Side-chain replacements in a minibinder against the nickel-responsive regulator

The target is the nickel-responsive regulator: MQRLTISLDDRLAAELDELMRLRGYSSRSEAFRDMLRRDLGQQAAAADPEAPFIAVLSYVYDHHERQLATRLTELQHDHHELTVSTMHAHLSHDECVETAILRGPLGVLTDFAQSVIAQTGVRHGSINLVPLDAPAARDAKKITVHAAMTAEHGRAGDREQGHRHPHKHAHKHA

The starting binder is: SEAEELLLNIVEALRANLARLFGFEAEIERDENGRIVGAVVYIYPKDSSRADSILRIYFPITADDEIVIRVQVRASSQ

Here is the predicted structure of the unmutated complex.
């Protein structure tokens, strides 16, 4: 067994303590070992294009650019099998951010993300990858999306907005 | 568990993507034994608070160790 002594500045130490609280670590040594093991495992999984991943993809575009909006919609439809959830939020009157939670083989995810980010007019394209545990294609985790609901359908309705534009999706208000 | 760790990693991936553009807050839900049973992510305008969330993303973990994603989008009429 090897022992390490690590010096952290006050800001980073506070961030570590907050992370420990969020994840329920009882010691800094436990937190550090888990974080290191996770990062090393993610690097190893990233070398295999067939490895199963979750990806978080986000980008900003001007939703008044109709040709771009059409191309982005077509890309998402062509790869709908990757999509677990999509989220749409307005950054300003003219711009919106799209965020997608995707699942699939690493190579397919990265190719799709690159095709979106490479679209002229897409800004702030970002992907973050989360490896899935084994088994790859038969993972025991189920990820589904539920769209925001109207008052007529309540909060636990039967409709989802994140996969396609189902006609039955409704508005929500705070 | 594997579902708990996966959920934390998804929340951190969302933070890494979105916290530069938005206010970002994550709330980890735990049972009486300290097990993670879900998370809530709040996305809101920079320099605001989660009370002004434009997205709320819920991640319950089911009894079968499945992560469900539920998204609430604030509709803008203006």
């Amino acid at each position: 067994m090897q022992r390490l002594t690590i010096s952290l500045d006050d800001r980073l130490a506070a961030e570590l303590d907050e992370l420990m609280r969020l994840r329920g670590y009882s010691s800094r040594s436990e937190a550090f070992r888990d974080m290191l093991r996770r990062d090393l495992g993610q690097q190893a999984a990233a070398a295999d294009p067939e490895a199963p991943f979750i990806a978080v993809l986000s980008y900003v575009y001007d939703h008044h650019e109709r040709q771009l909006a059409t191309r982005l919609t077509e890309l998402q439809h062509d790869h709908h099998e990757l999509t677990v959830s999509t989220m749409h939020a307005h950054l300003s009157h003219d711009e919106c951010v799209e965020t997608a939670i995707l699942r699939g083989p690493l190579g397919v995810l990265t190719d799709f993300a690159q095709s979106v980010i490479a679209q002229t007019g897409v800004r702030h394209g970002s992907i973050n990858l989360v490896p899935l545990d084994a088994p790859a294609a038969r993972d025991a985790k189920k990820i589904t999306v539920h769209a925001a609901m109207t008052a007529e359908h309540g909060r636990a309705g039967d409709r989802e907005q994140g996969h396609r534009h189902p006609h039955k999706h409704a508005h929500k208000h705070a | 568990s594997e579902a708990e760790e996966l959920l934390l990693n998804i929340v951190e991936a969302l933070r890494a993507n979105l916290a530069r553009l938005f206010g970002f807050e994550a709330e980890i839900e735990r049972d009486e034994n300290g097990r993670i049973v879900g998370a809530v992510v709040y996305i809101y305008p920079k320099d605001s608070s989660r009370a002004d969330s434009i997205l709320r993303i819920y991640f319950p973990i089911t009894a079968d160790d499945e992560i469900v994603i539920r998204v609430q989008v604030r509709a803008s009429s203006q």

Each verdict on binding is a prediction drawn from a modeled interface; neither structures nor outcomes are measured.

1. Ala13→Gly, Leu18→Arg and Glu66→Asp together are predicted to bind far more loosely than the starting design. Beforehand, binder Ala13 rests on target Val56, Leu18 grazes target Ser58 and Thr99, and Glu66 lies against target Lys142. The variant has no reliable placement. Glycine may destabilize the first helix, and arginine brings charge toward an uncharged patch, but their effects cannot be separated.

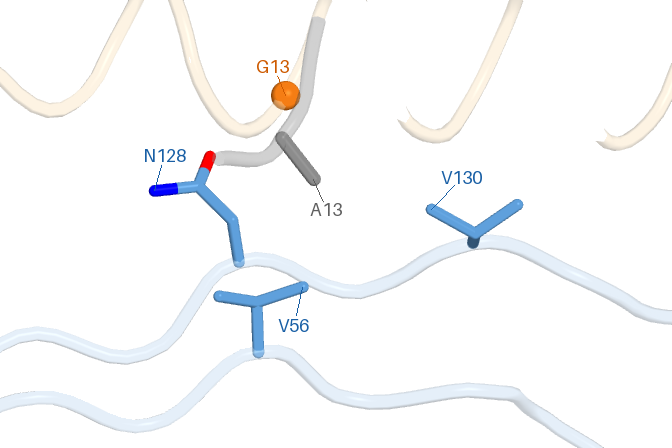
Ala13→Gly overlaid on the earlier pose, with the old side chain gray, the new residue orange, and target Val56, Asn128 and Val130 blue. These views use one predicted model apiece and draw its polar contacts as dashes; the discussion ignores those that don't recur across predictions.

2. The variant with Glu2→Ala, Glu12→Tyr and Asn17→His looks, in prediction, like a much worse binder than the current lead. The two glutamates contribute little contact, but binder Asn17 hydrogen-bonds to target Ser58, Ser126, Asn128 and the Val56 backbone. A histidine ring probably cannot reproduce that network, which could explain why no dependable pose emerges.

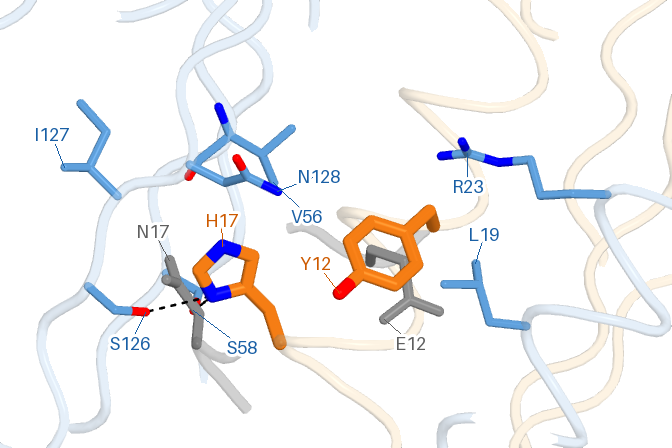
Asn17→His and Glu12→Tyr, with target Arg23, Val56, Ser58, Ser126 and Asn128.

3. With Gln72→Glu installed, the binder is expected to be about equivalent to the current lead. Binder Gln72, on the fourth strand, only brushes target Ala148; in a shifted pose, the glutamate lies against target His153. The new contact brings no evident advantage, and the replacement is not kept.

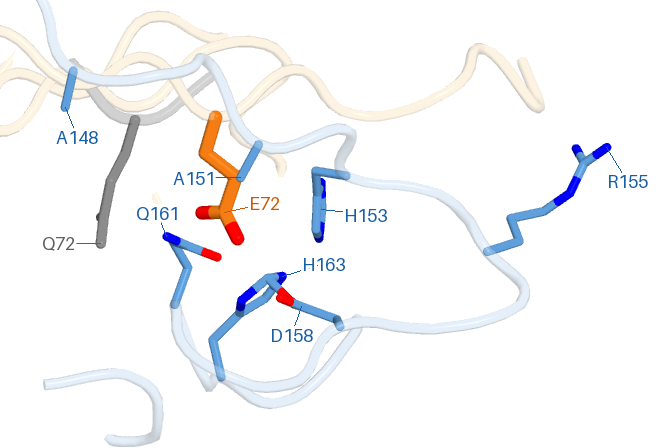
Gln72→Glu, with target Ala148, His153 and Arg155.

4. The model suggests that Leu55→Glu, Glu66→Trp and Ala75→Lys leave affinity far lower than the current lead's. Binder Leu55 sits against target Met87, which the glutamate merely skims. The tryptophan loses Glu66's contact with target Lys142, and position 75 stays disengaged. The pose shifts, and binder Ile69 loses its backbone hydrogen bond to target His146. Charge at a hydrophobic contact is one plausible cause.

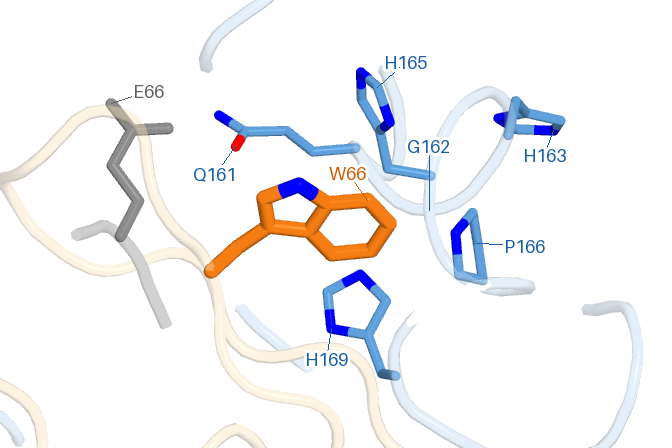
Glu66→Trp, with the old binder overlaid on the new pose, and target His163, His165 and Pro166.

5. The predicted effect of Asn17→Tyr on binding is strongly negative. With the binder's amide gone from the site around target Ser58, Ser126 and Asn128, no convincing complex forms. This single replacement shows how sensitive the position is: the site apparently suits a compact group that both donates and accepts hydrogen bonds, whereas tyrosine holds its hydroxyl beyond a bulky ring.

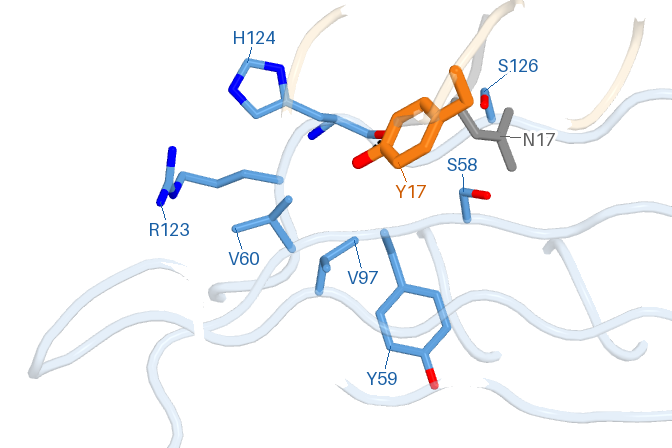
Asn17→Tyr, with target Ser58, His124 and Ser126.

6. The mutant carrying Asn9→Leu, Ala13→Pro and Glu66→Val is classified, by prediction, as sharply affinity-reducing. The original residues touch target Val130, Val56 and Lys142, respectively; the variant cannot be placed with confidence. Proline lacks the backbone amide hydrogen that a helix uses, making it a likely, though unproven, culprit.

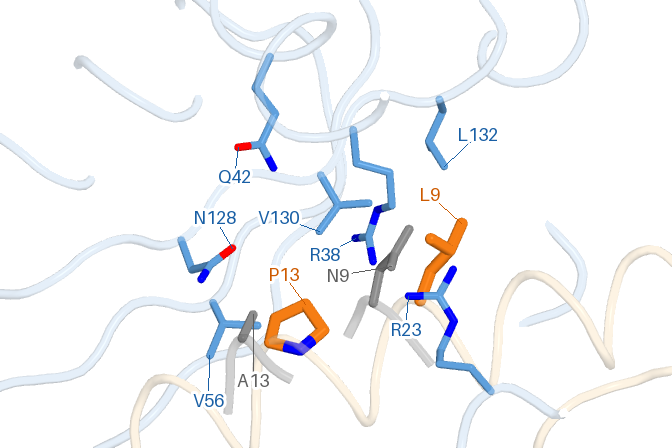
Ala13→Pro and Asn9→Leu, with target Val56, Asn128 and Val130.

7. Glu2→Lys is flagged as probably looser in predicted binding than the current lead. Binder Glu2 lightly touches target Lys141, while the lysine grazes target Asp133 instead. Farther along the helix, binder Asn17 loses its packing against target Ser58. Charge reversal may nudge the helix, but such faint contacts at position 2 do not settle the cause.

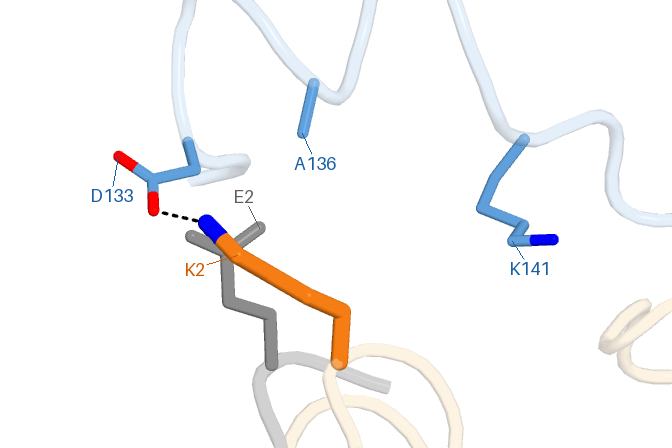
Glu2→Lys, with target Asp133, Ala136 and Lys141.

8. The modeled variant with Ile10→Val, Arg30→Phe and Leu55→Pro looks like a far worse binder than the current lead. Binder Ile10 nestles against target Ile54, which the shorter valine scarcely reaches. Position 30 makes no lasting contact either way. Proline still meets target Met87 but may distort the binder's third strand. Binder Glu2 also approaches the like-charged target Asp139, so several penalties may combine.

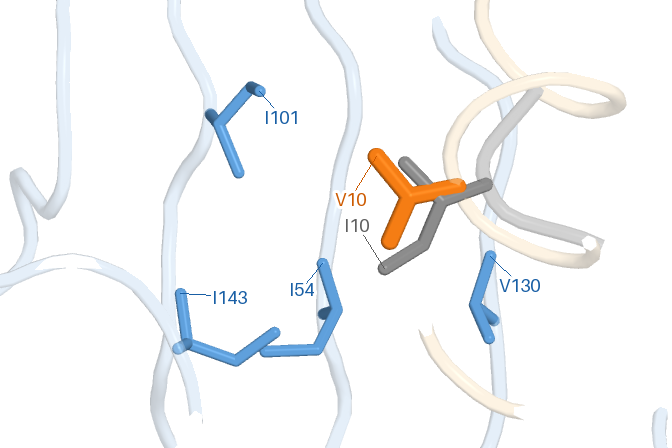
Ile10→Val, with target Ile54, Ile101, Val130 and Ile143.

9. With Glu2→Gln, Asn17→Lys and Ile69→Ala installed, the binder is expected to prove greatly inferior to the current lead. No trustworthy pose remains. Binder Glu2 is peripheral, but Ile69 fits against target Ser85, Ile101 and Ile143, where alanine would probably leave a cavity. Lysine is also a poor mimic of the asparagine amide, and either loss could dominate.

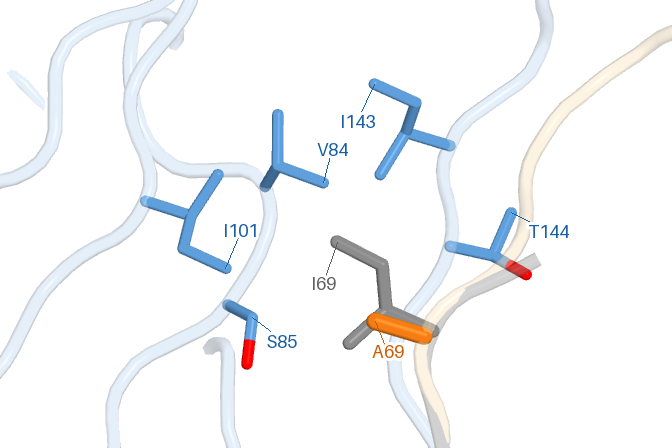
Ile69→Ala overlaid on the earlier pose, with target Ser85, Ile101 and Ile143.

10. The model suggests that Ala13→Val leaves affinity much lower than before. The binder's alanine presents a single methyl group to target Val56, and with valine the complex has no well-defined arrangement. The branched side chain may be too large for this close approach, and it is also less suited to a helix.

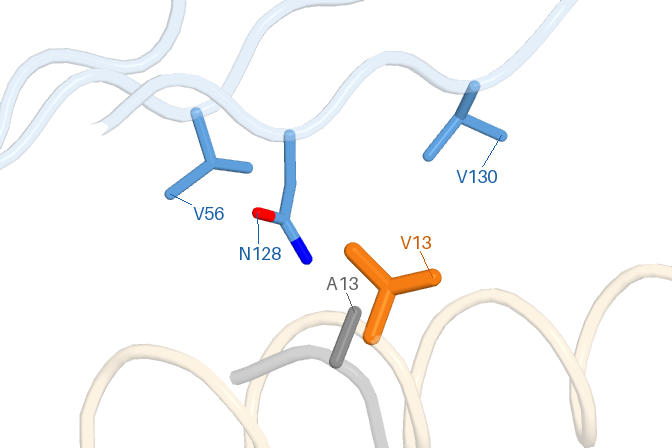
Ala13→Val, with target Val56, Asn128 and Val130.

11. The computed effect of Leu6→Lys on binding is severely negative. Binder Leu6 leans on target Leu132, whereas the lysine variant finds no credible position. A nonpolar side chain seems necessary here, presumably because shielding a charged amine from water is costly.

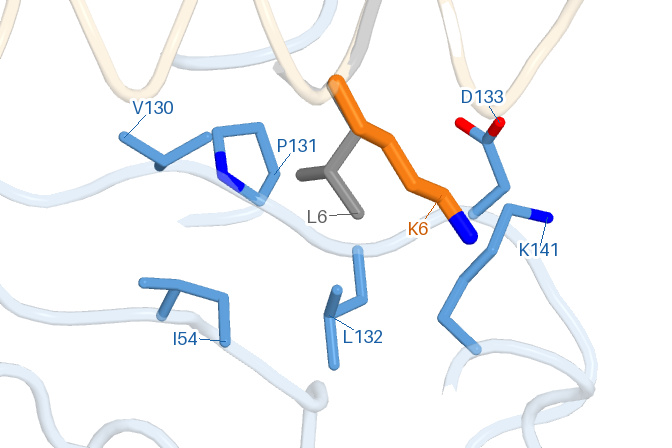
Leu6→Lys overlaid on the earlier pose, with target Ile54, Val130 and Leu132.

12. The Ile67→Val mutant is predicted to be affinity-reducing relative to the current lead. Binder Ile67 makes a backbone hydrogen bond with target Lys142; valine bonds with target Thr144 instead. Removing one carbon thus appears to alter strand pairing, although the contacts do not reveal why that is unfavorable.

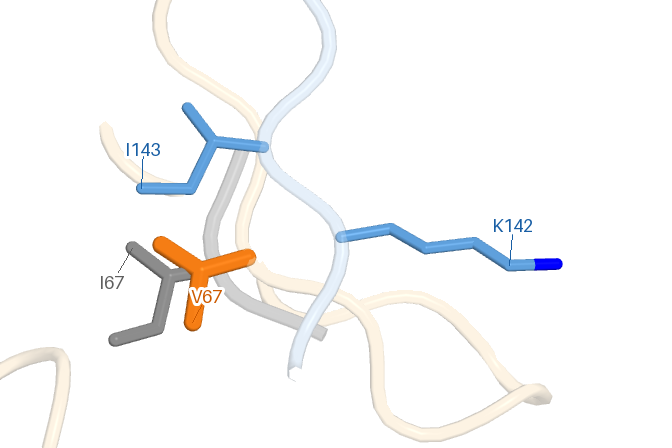
Ile67→Val, with target Lys142 and Ile143.

13. Asn17→Leu, Leu55→Met and Arg70→Ile are flagged together as probably far looser in modeled binding than the current lead. Binder Leu55 originally meets target Met87, and Arg70 skims target His146; the variant's placement is uncertain. Leucine is roughly asparagine's size but cannot make its side-chain hydrogen bonds. This fits a need for polarity at position 17, though the other replacements may contribute.

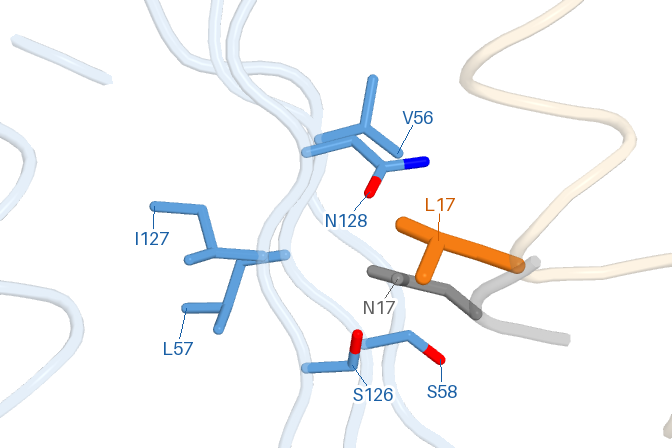
Asn17→Leu, with target Val56, Ser58, Ser126 and Asn128.

14. The variant with Glu2→Asp, Gln72→Glu and Ser76→Leu looks, in prediction, like a better binder than the current lead. In a shifted pose, binder Asp2 settles against target Ile143, Glu72 grazes target Glu152, and Leu76 reaches target His90, where serine had no stable contact. Added packing plausibly helps. Gln72→Glu alone is neutral in trial 3, but no single replacement can be credited here. All three are carried forward.

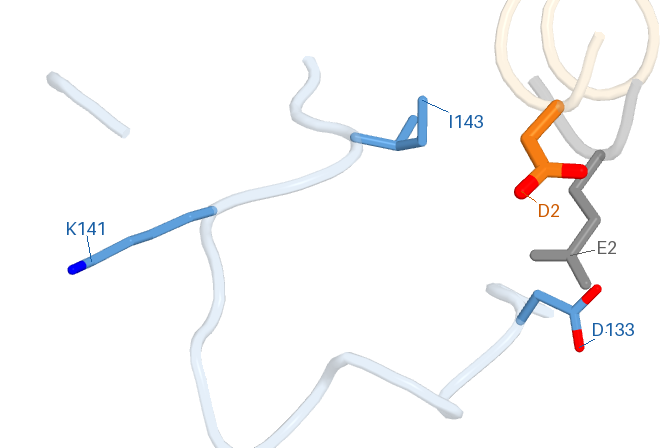
Glu2→Asp, with target Asp133, Lys141 and Ile143.

15. With Val71→Ser installed, the binder is expected to prove superior to the current lead. Like valine, binder Ser71 lies against target Met87, but it adds a hydrogen bond to target Thr150. Binder Leu76 also gains target Ser92. These gains seem to outweigh the packing lost by binder Leu55, Ile67 and Val68 against target Ala89, Val145 and Ala148, respectively. The replacement is kept.

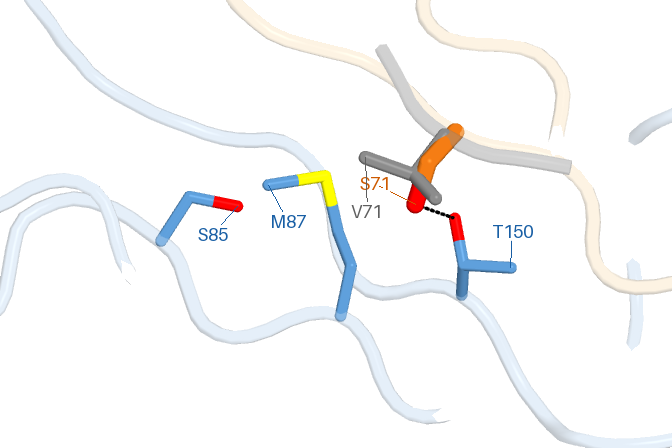
Val71→Ser, with target Ser85, Met87 and Thr150.

16. The model suggests that Asn17→Ser, Ile67→Gln and Ile69→Trp leave affinity far below the current lead's. In that lead, the two isoleucines pair with the target backbone at Thr144, His146 and Ala148. Neither replacement holds a lasting contact in the shifted pose, and binder Ser17 keeps only the hydrogen bond to target Asn128. Tryptophan may be too bulky and serine too short, but their shares are unresolved.

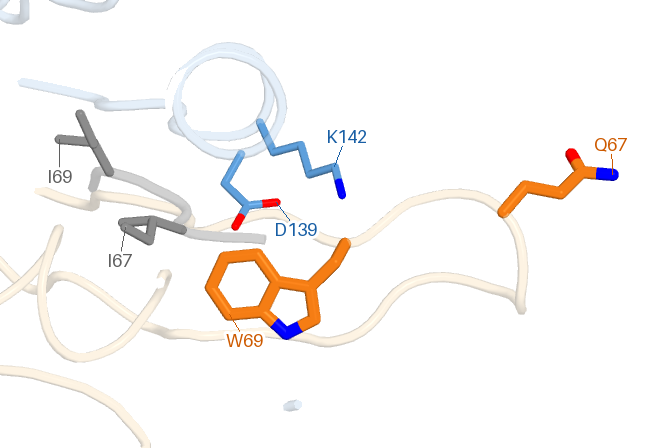
Ile69→Trp and Ile67→Gln, with the old binder overlaid on the new pose, and target Asp139 and Lys142.

The best design overall comes from trial 15 and carries Glu2→Asp, Val71→Ser, Gln72→Glu and Ser76→Leu. It is predicted to bind better than the starting design, with a confidently modeled interface.

Its sequence is: SDAEELLLNIVEALRANLARLFGFEAEIERDENGRIVGAVVYIYPKDSSRADSILRIYFPITADDEIVIRSEVRALSQ

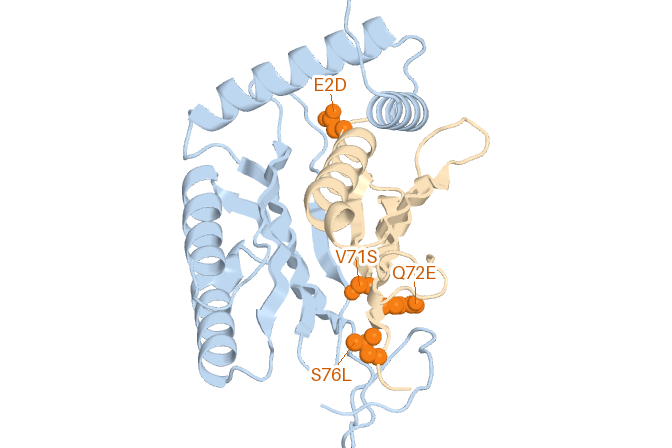
The final complex, with the target pale blue, the binder pale orange and the replaced side chains as orange spheres.

Against this target, the predictions favor a helix with a polar anchor among nonpolar contacts. Binder Asn17 supplies a compact amide for target Ser58, Ser126 and Asn128, and every variant lacking it fares far worse. Small Ala13 suits target Val56, while hydrophobic Leu6 covers target Leu132 and Ile143. Binder Ile10 meets target Ile54, though it is never tested alone.

Along the sheet, the predictions favor keeping binder Ile67 and Ile69 paired with the target backbone, with Ile69 against target Ile101 and binder Leu55 against target Met87; the evidence for positions 55 and 69 comes from combined replacements. A small hydroxyl side chain at binder position 71 suits target Thr150, whereas binder Asp2, Glu72 and Leu76 are favored only as a group. The predictions argue against extra bulk at binder position 13, lysine at 2 or 6, shortening Ile67 and, less certainly, proline within the contacting helix or strands.